Nanobody variants against the probable scaffold protein gp13 of Escherichia phage T7

Target gp13 sequence: MMTIRPTKSTDFEVFTPAHHDILEAKAAGIEPSFPDASECVTLSLYGFPLAIGGNCGDQCWFVTSDQVWRLSGKAKRKFRKLIMEYRDKMLEKYDTLWNYVWVGNTSHIRFLKTIGAVFHEEYTRDGQFQLFTITKGG

Starting nanobody sequence: QWQLVESGGGLVQAGGSLRLSCTASGFTSSIARMGWYRQTAGNEREWVAFIFVPGLTKYADSVKGRFTISRDNAKNTVYLQMNSLKPEDTAVYYCAADSMFPPRVSWGQGTPVTVSS

Computed backbone of the complex, before any changes:
């Protein structure tokens, strides 16, 4: 059973971020950490966290587990469908969703494009972080 | 963190113009986007205009063609040029800055704008 649920603090204890998300934190010059669990949602498979994410208003973020590559094609399609449903709920409240992504996080960039993200390459911050937006109609 | 200071509000006749400014001070390197919201009595703050640090701008439909947001990166200042003002634009205007690491929004104290008919 794959679903999105409120994050439990125990999710942080078993969650291992994908390598590119670890490299992205290093490129940003930050120590990787999660906000309080009450500010997060978890995409889980049979209770195991596959992704943790959240939002600050229209700024949306998520980190994927290093286990996502093991998903079957059917499970990967369900994963994307759940993310798109979360996206659609956010778009009911906000005209544009946005964030920056490290240019080296190529798997994340490809995934975001499949869910309607437009990348604004001329608006790359510090040569390392690329702005993307998601708007209604996508 | 940073502090946000707005200025430029006031009373103006319909059809007139005002220019709001908002200056960020402190450690501003984490700012990813700056912009403006407005609020009328009894209502939630509504989005007006944003400018992303690289320069991309977005406008609410109600202000497109009349308002222009711009940024002076050297001064960490954003401006909202408000032209062809209508009584419906009467509100308290708030500057907002969104950080990248961590995602967080900070607010100015607000500057009132009154557009008389």

Residues are numbered sequentially along each chain, not by an antibody scheme. The site centres on target strands that present W98, Y100, F129 and L131. In the starting nanobody, A32, R33, F52 and D98 surround target W98, and R33 also forms a salt bridge with target D58. Binder L56 in CDR2 lies against target H120, Y123 and L131, while M100 and F101 in CDR3 meet target F129.

Every structure and effect described here is computed rather than measured. Each variant is made from and compared with the baseline, the best design so far, and its mutations are kept only if it ranks higher.

1. D98Y and M100W, both in CDR3, greatly reduce predicted binding. In the baseline, D98 rests on target W98, and M100 lies against target Y100, R125 and F129. Two large rings may crowd this already aromatic surface, but the variant has no reliable pose, and the two effects cannot be separated.

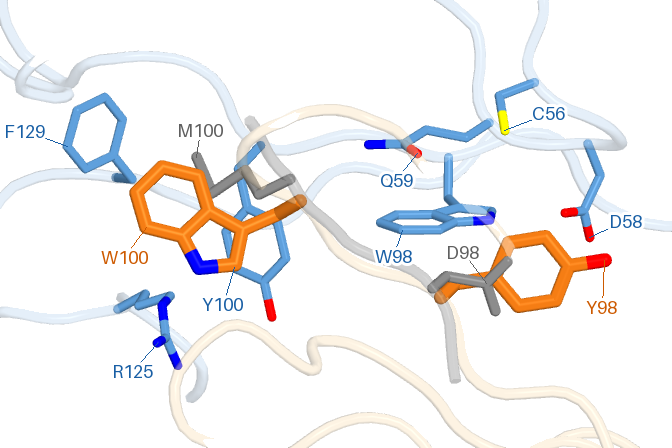
D98Y and M100W near target W98, Y100, R125 and F129, with old side chains gray, new ones orange and target residues blue. Dashes in these pictures mark polar contacts in a single prediction; some don't hold up in repeat predictions, and the text doesn't count them.

2. With F52M, L56W and S99Y, the nanobody ranks lower. The original CDR2 residues F52 and L56 share target L131, and S99 in CDR3 has a backbone hydrogen bond with target Q59. The new contacts are uncertain. Losing the ring at 52 or adding bulk at the other positions could disturb the fit.

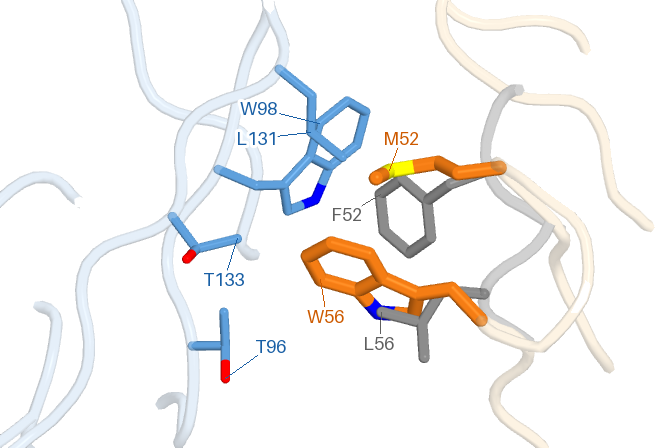
L56W and F52M near target T96, W98, L131 and T133, with the old binder laid onto the new pose.

3. Computed binding goes down slightly with S29E, S30Q and G55H. In CDR1, E29 replaces a backbone hydrogen bond to target R125 with a salt bridge, while Q30 only grazes target T124. In CDR2, H55 gains a backbone hydrogen bond with target E122, but P54 loses contact with target Y123. The added polar contacts look favorable and do not explain the small decline.

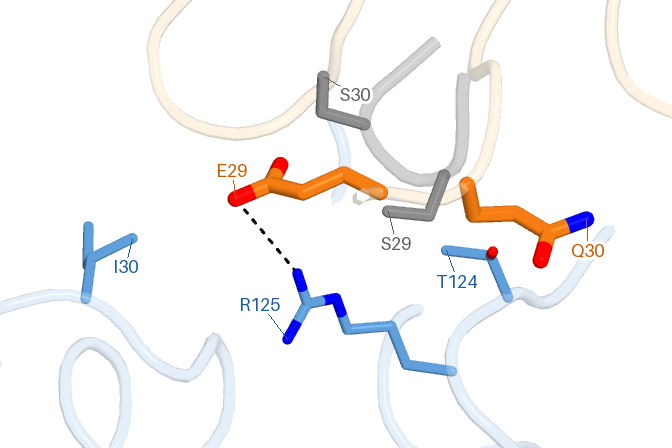
S29E and S30Q beside target I30, T124 and R125.

4. The variant carrying G55V and R104T is predicted to bind worse. Both positions are peripheral: G55 in CDR2 brushes target Y123, and R104 in CDR3 brushes target C56 and Q59. Valine may restrict a turn that glycine allows, but these light contacts do not account for the result, and the new pose is unreliable.

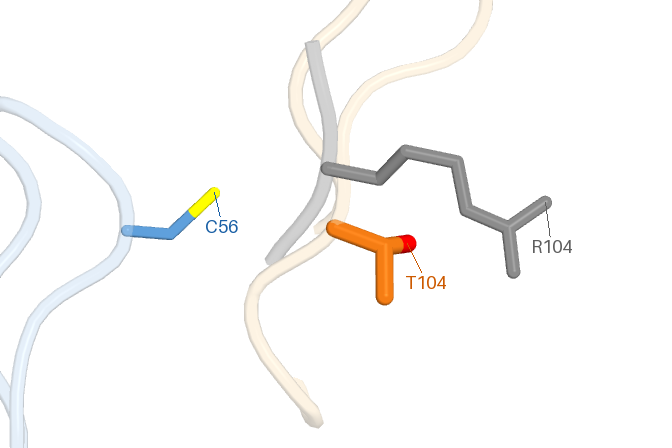
R104T beside target C56.

5. Combining S29E, S99H and M100W sends computed binding far down. The baseline serines make backbone hydrogen bonds with target R125 and Q59, respectively, and the variant cannot be placed with confidence. Both variants containing M100W drop steeply, suggesting that tryptophan is too large for the space by target Y100 and F129, although neither isolates it.

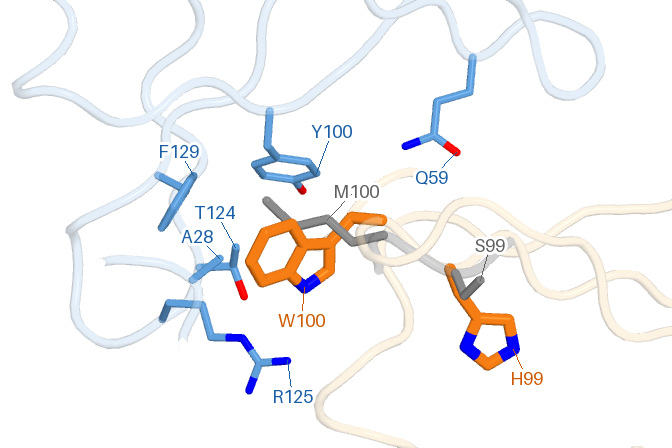
M100W and S99H near target Q59, Y100, R125 and F129.

6. F52H, L56Y and M100L improve predicted binding, and this variant becomes the baseline. H52 keeps the contacts with target W98 and L131 and adds packing and a hydrogen bond with target Y100, as a polar ring can. Y56 stays on target Y123 and L131 but leaves H120, and the shorter L100 keeps target Y100 and R125 but leaves F129. Elsewhere, binder P54 gains target T124 and R125, while A32 loses its backbone hydrogen bond. The histidine is a plausible contributor, but the gain belongs to the three mutations together.

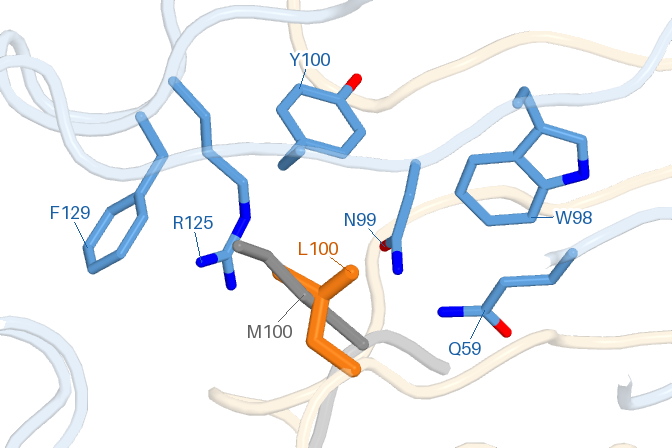
M100L among target W98, Y100, R125 and F129.

7. The Y56L, K58Q and F101L variant ranks far lower. In the baseline, Y56 covers target Y123 and L131, K58 in CDR2 forms a salt bridge with target D95 and a hydrogen bond with T96, and F101 meets target A28 and I30. Removing two rings and a charge may weaken several patches at once, though no dependable pose shows which matters.

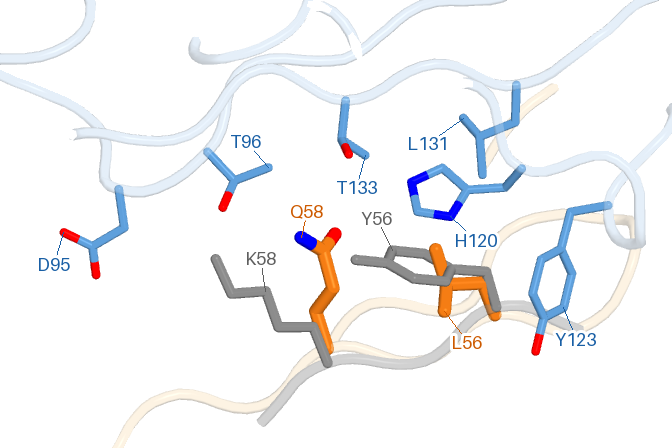
Y56L and K58Q near target D95, T96, Y123 and L131.

8. Predicted binding is sharply reduced by S29F with Y56L. The mutations affect the backbone hydrogen bond site at target R125 and the ring lying on target Y123 and L131, and the resulting contacts are uncertain. This second drop with Y56L suggests that this baseline prefers a ring at 56, although leucine does make contacts in the starting design.

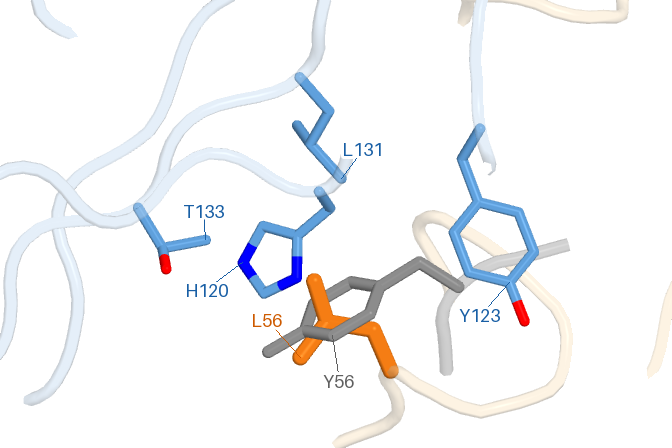
Y56L beside target H120, Y123, L131 and T133.

9. With A32Q, H52L and D98W, the nanobody is predicted to bind far worse. The three original residues, one from each CDR, all touch target W98. Enlarging two may overfill the space around it, and leucine cannot form a side-chain hydrogen bond to target Y100. No reliable pose is available to check either inference.

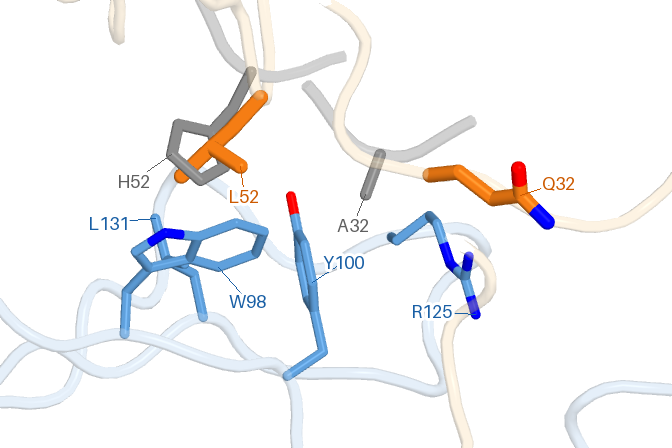
H52L and A32Q near target W98, Y100, R125 and L131.

10. Computed binding goes up with S29F, S30D and Y56F, and all three are carried forward. Where S30 only grazed target R125, D30 lies against it in a salt bridge and adds a backbone hydrogen bond with target T124. F56 keeps target L131 and exchanges Y123 for H120 and T133, while F29 has no steady target contact. The pose shifts: binder I31 gains target A28, R125 and F129, A32 loses its packing, and H52 loses its side-chain hydrogen bond. Charge pairing and the retained ring may outweigh those losses. S29F is tolerated here, which points tentatively to Y56L in variant 8.

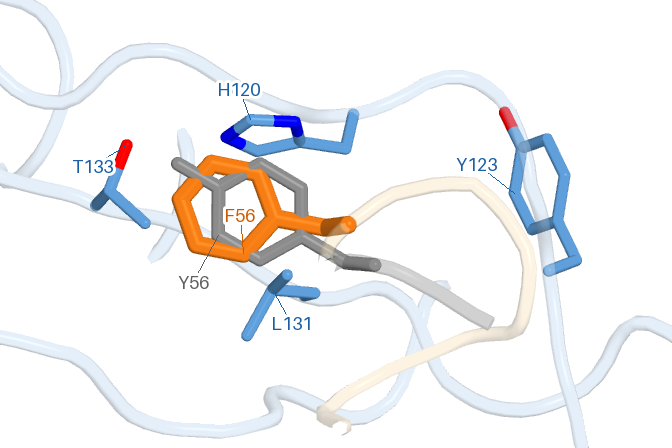
Y56F beside target H120, Y123, L131 and T133.

11. R33K together with R104Y ranks far lower. R33 in CDR1 both pairs with target D58 and lies on target W98, whereas R104 scarcely reaches target C56. Lysine keeps the charge but lacks arginine's flat guanidinium group, so charge alone may be insufficient. The pose is uncertain, and R104Y may also contribute.

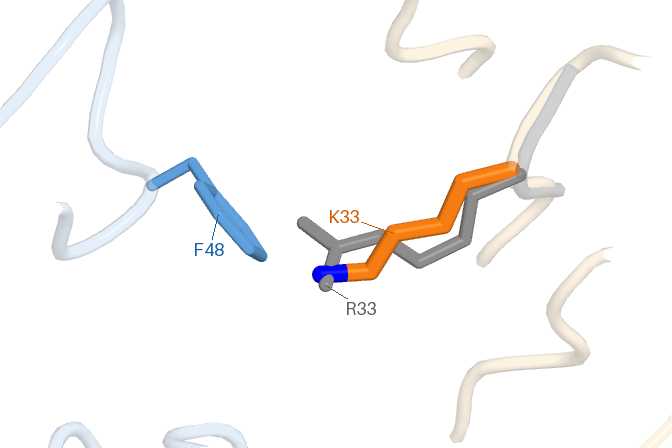
R33K with target F48, the old binder laid onto the new pose.

12. T28I, H52N and K58S strongly reduce predicted binding. T28 in CDR1 and K58 make only marginal contacts in this baseline, while H52 sits against target W98 and L131. Losing that ring is a reasonable explanation, since asparagine offers less surface for packing, but the variant has no trustworthy pose.

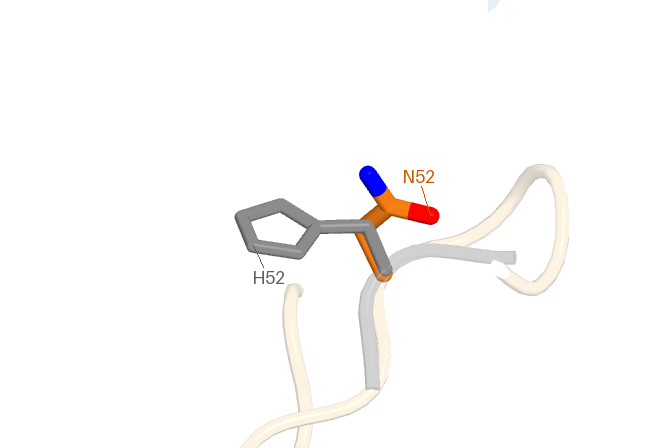
H52N, with the old binder laid onto the new pose and no target residue close enough to draw.

13. The K58Q and D98N variant is predicted to bind far better and becomes the baseline. Q58 forms a hydrogen bond with target T96, which K58 only brushed. N98 rests on target W98 as D98 did, so packing alone does not explain any benefit there. A neutral amide may be easier to bury beside that ring, in a site that also holds the acidic target D58. Neither mutation is isolated, and K58Q also appears in the much lower-ranked variant 7.

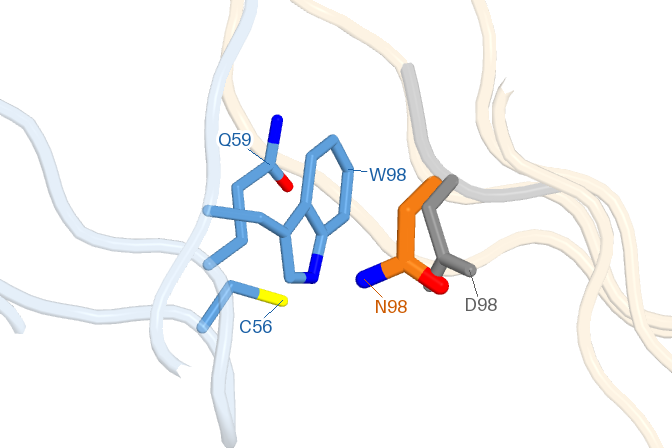
D98N beside target C56, Q59 and W98.

14. Computed binding falls steeply with R33I, P54K and R104W. Isoleucine cannot reproduce the salt bridge from R33 to target D58. Lysine replaces a rigid CDR2 proline lying on target E122, and tryptophan adds bulk at the rim near target C56 and Q59. The new contacts are unresolved, but the result fits a need for R33, with the caveat that both variants replacing it also replace R104.

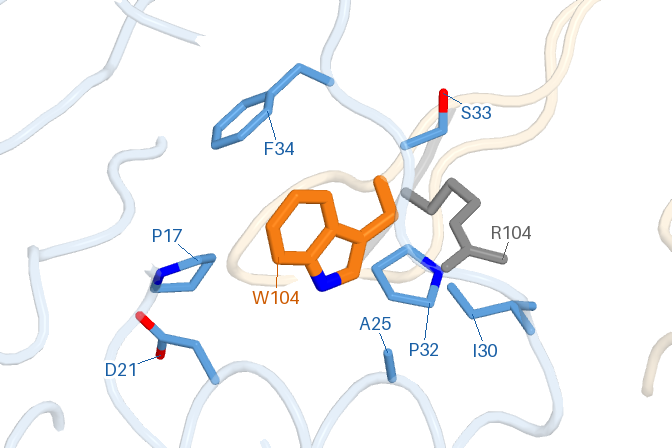
R104W near target D21, A25, I30 and F34, with the old binder laid onto the new pose.

15. With G55N, F56T and N98Q, the design ranks far lower. N55 adds packing and a side-chain hydrogen bond at target E122, and Q98 keeps target W98 while forming hydrogen bonds with target Q59 and the C56 backbone. However, T56 retains only target L131, losing H120 and T133, and binder Q58 loses its bond to target T96. The extra hydrogen bonds apparently fail to compensate for the lost packing.

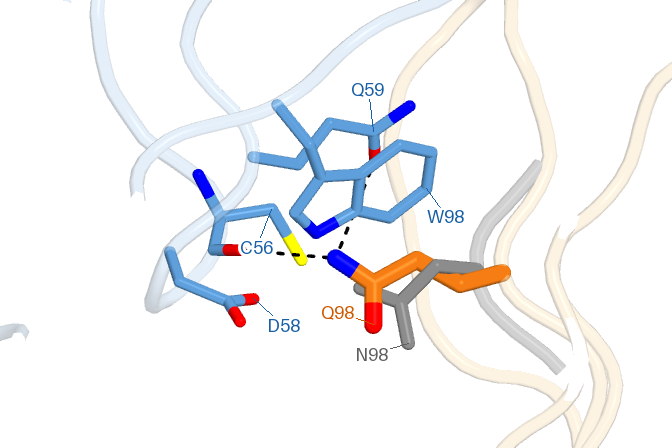
N98Q beside target C56, D58, Q59 and W98.

Variant 13 is the best overall and is predicted to bind far better than the start, with a confidently modelled interface. It differs from the start by S29F, S30D, F52H, L56F, K58Q, D98N and M100L.

Final nanobody sequence: QWQLVESGGGLVQAGGSLRLSCTASGFTFDIARMGWYRQTAGNEREWVAFIHVPGFTQYADSVKGRFTISRDNAKNTVYLQMNSLKPEDTAVYYCAANSLFPPRVSWGQGTPVTVSS

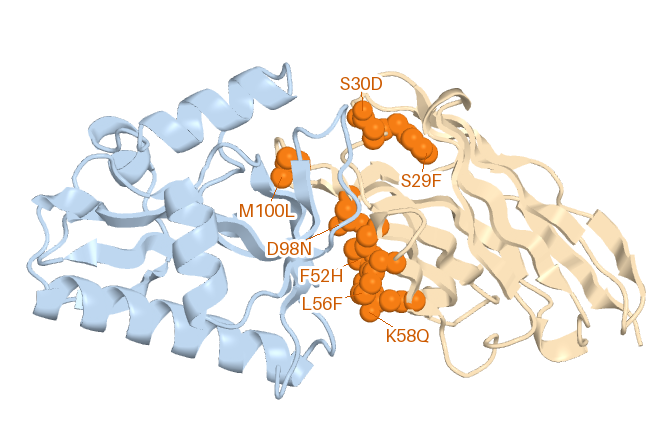
The final complex, with the target pale blue, the binder pale orange and side chains that differ from the start as orange spheres.

The predictions favor a binder that surrounds target W98 with an arginine at 33 that also pairs with target D58, a compact ring such as histidine at 52, and a small neutral amide at 98. They favor phenylalanine or tyrosine at 56 over target L131, and hydrophobic I31, L100 and F101 across target Y100, F129 and the helix bearing A28. At the edges, the preferred binder places an aspartate at 30 against target R125 and a glutamine at 58 against target T96.

The predictions disfavor large aromatics at binder positions 98 to 100, loss of the rings at 52 and 56, and replacement of R33. Every variant that alters G55 or R104 also ranks lower. Because all mutations come in groups, these preferences are inferences, and additional polar contacts alone do not ensure better predicted binding.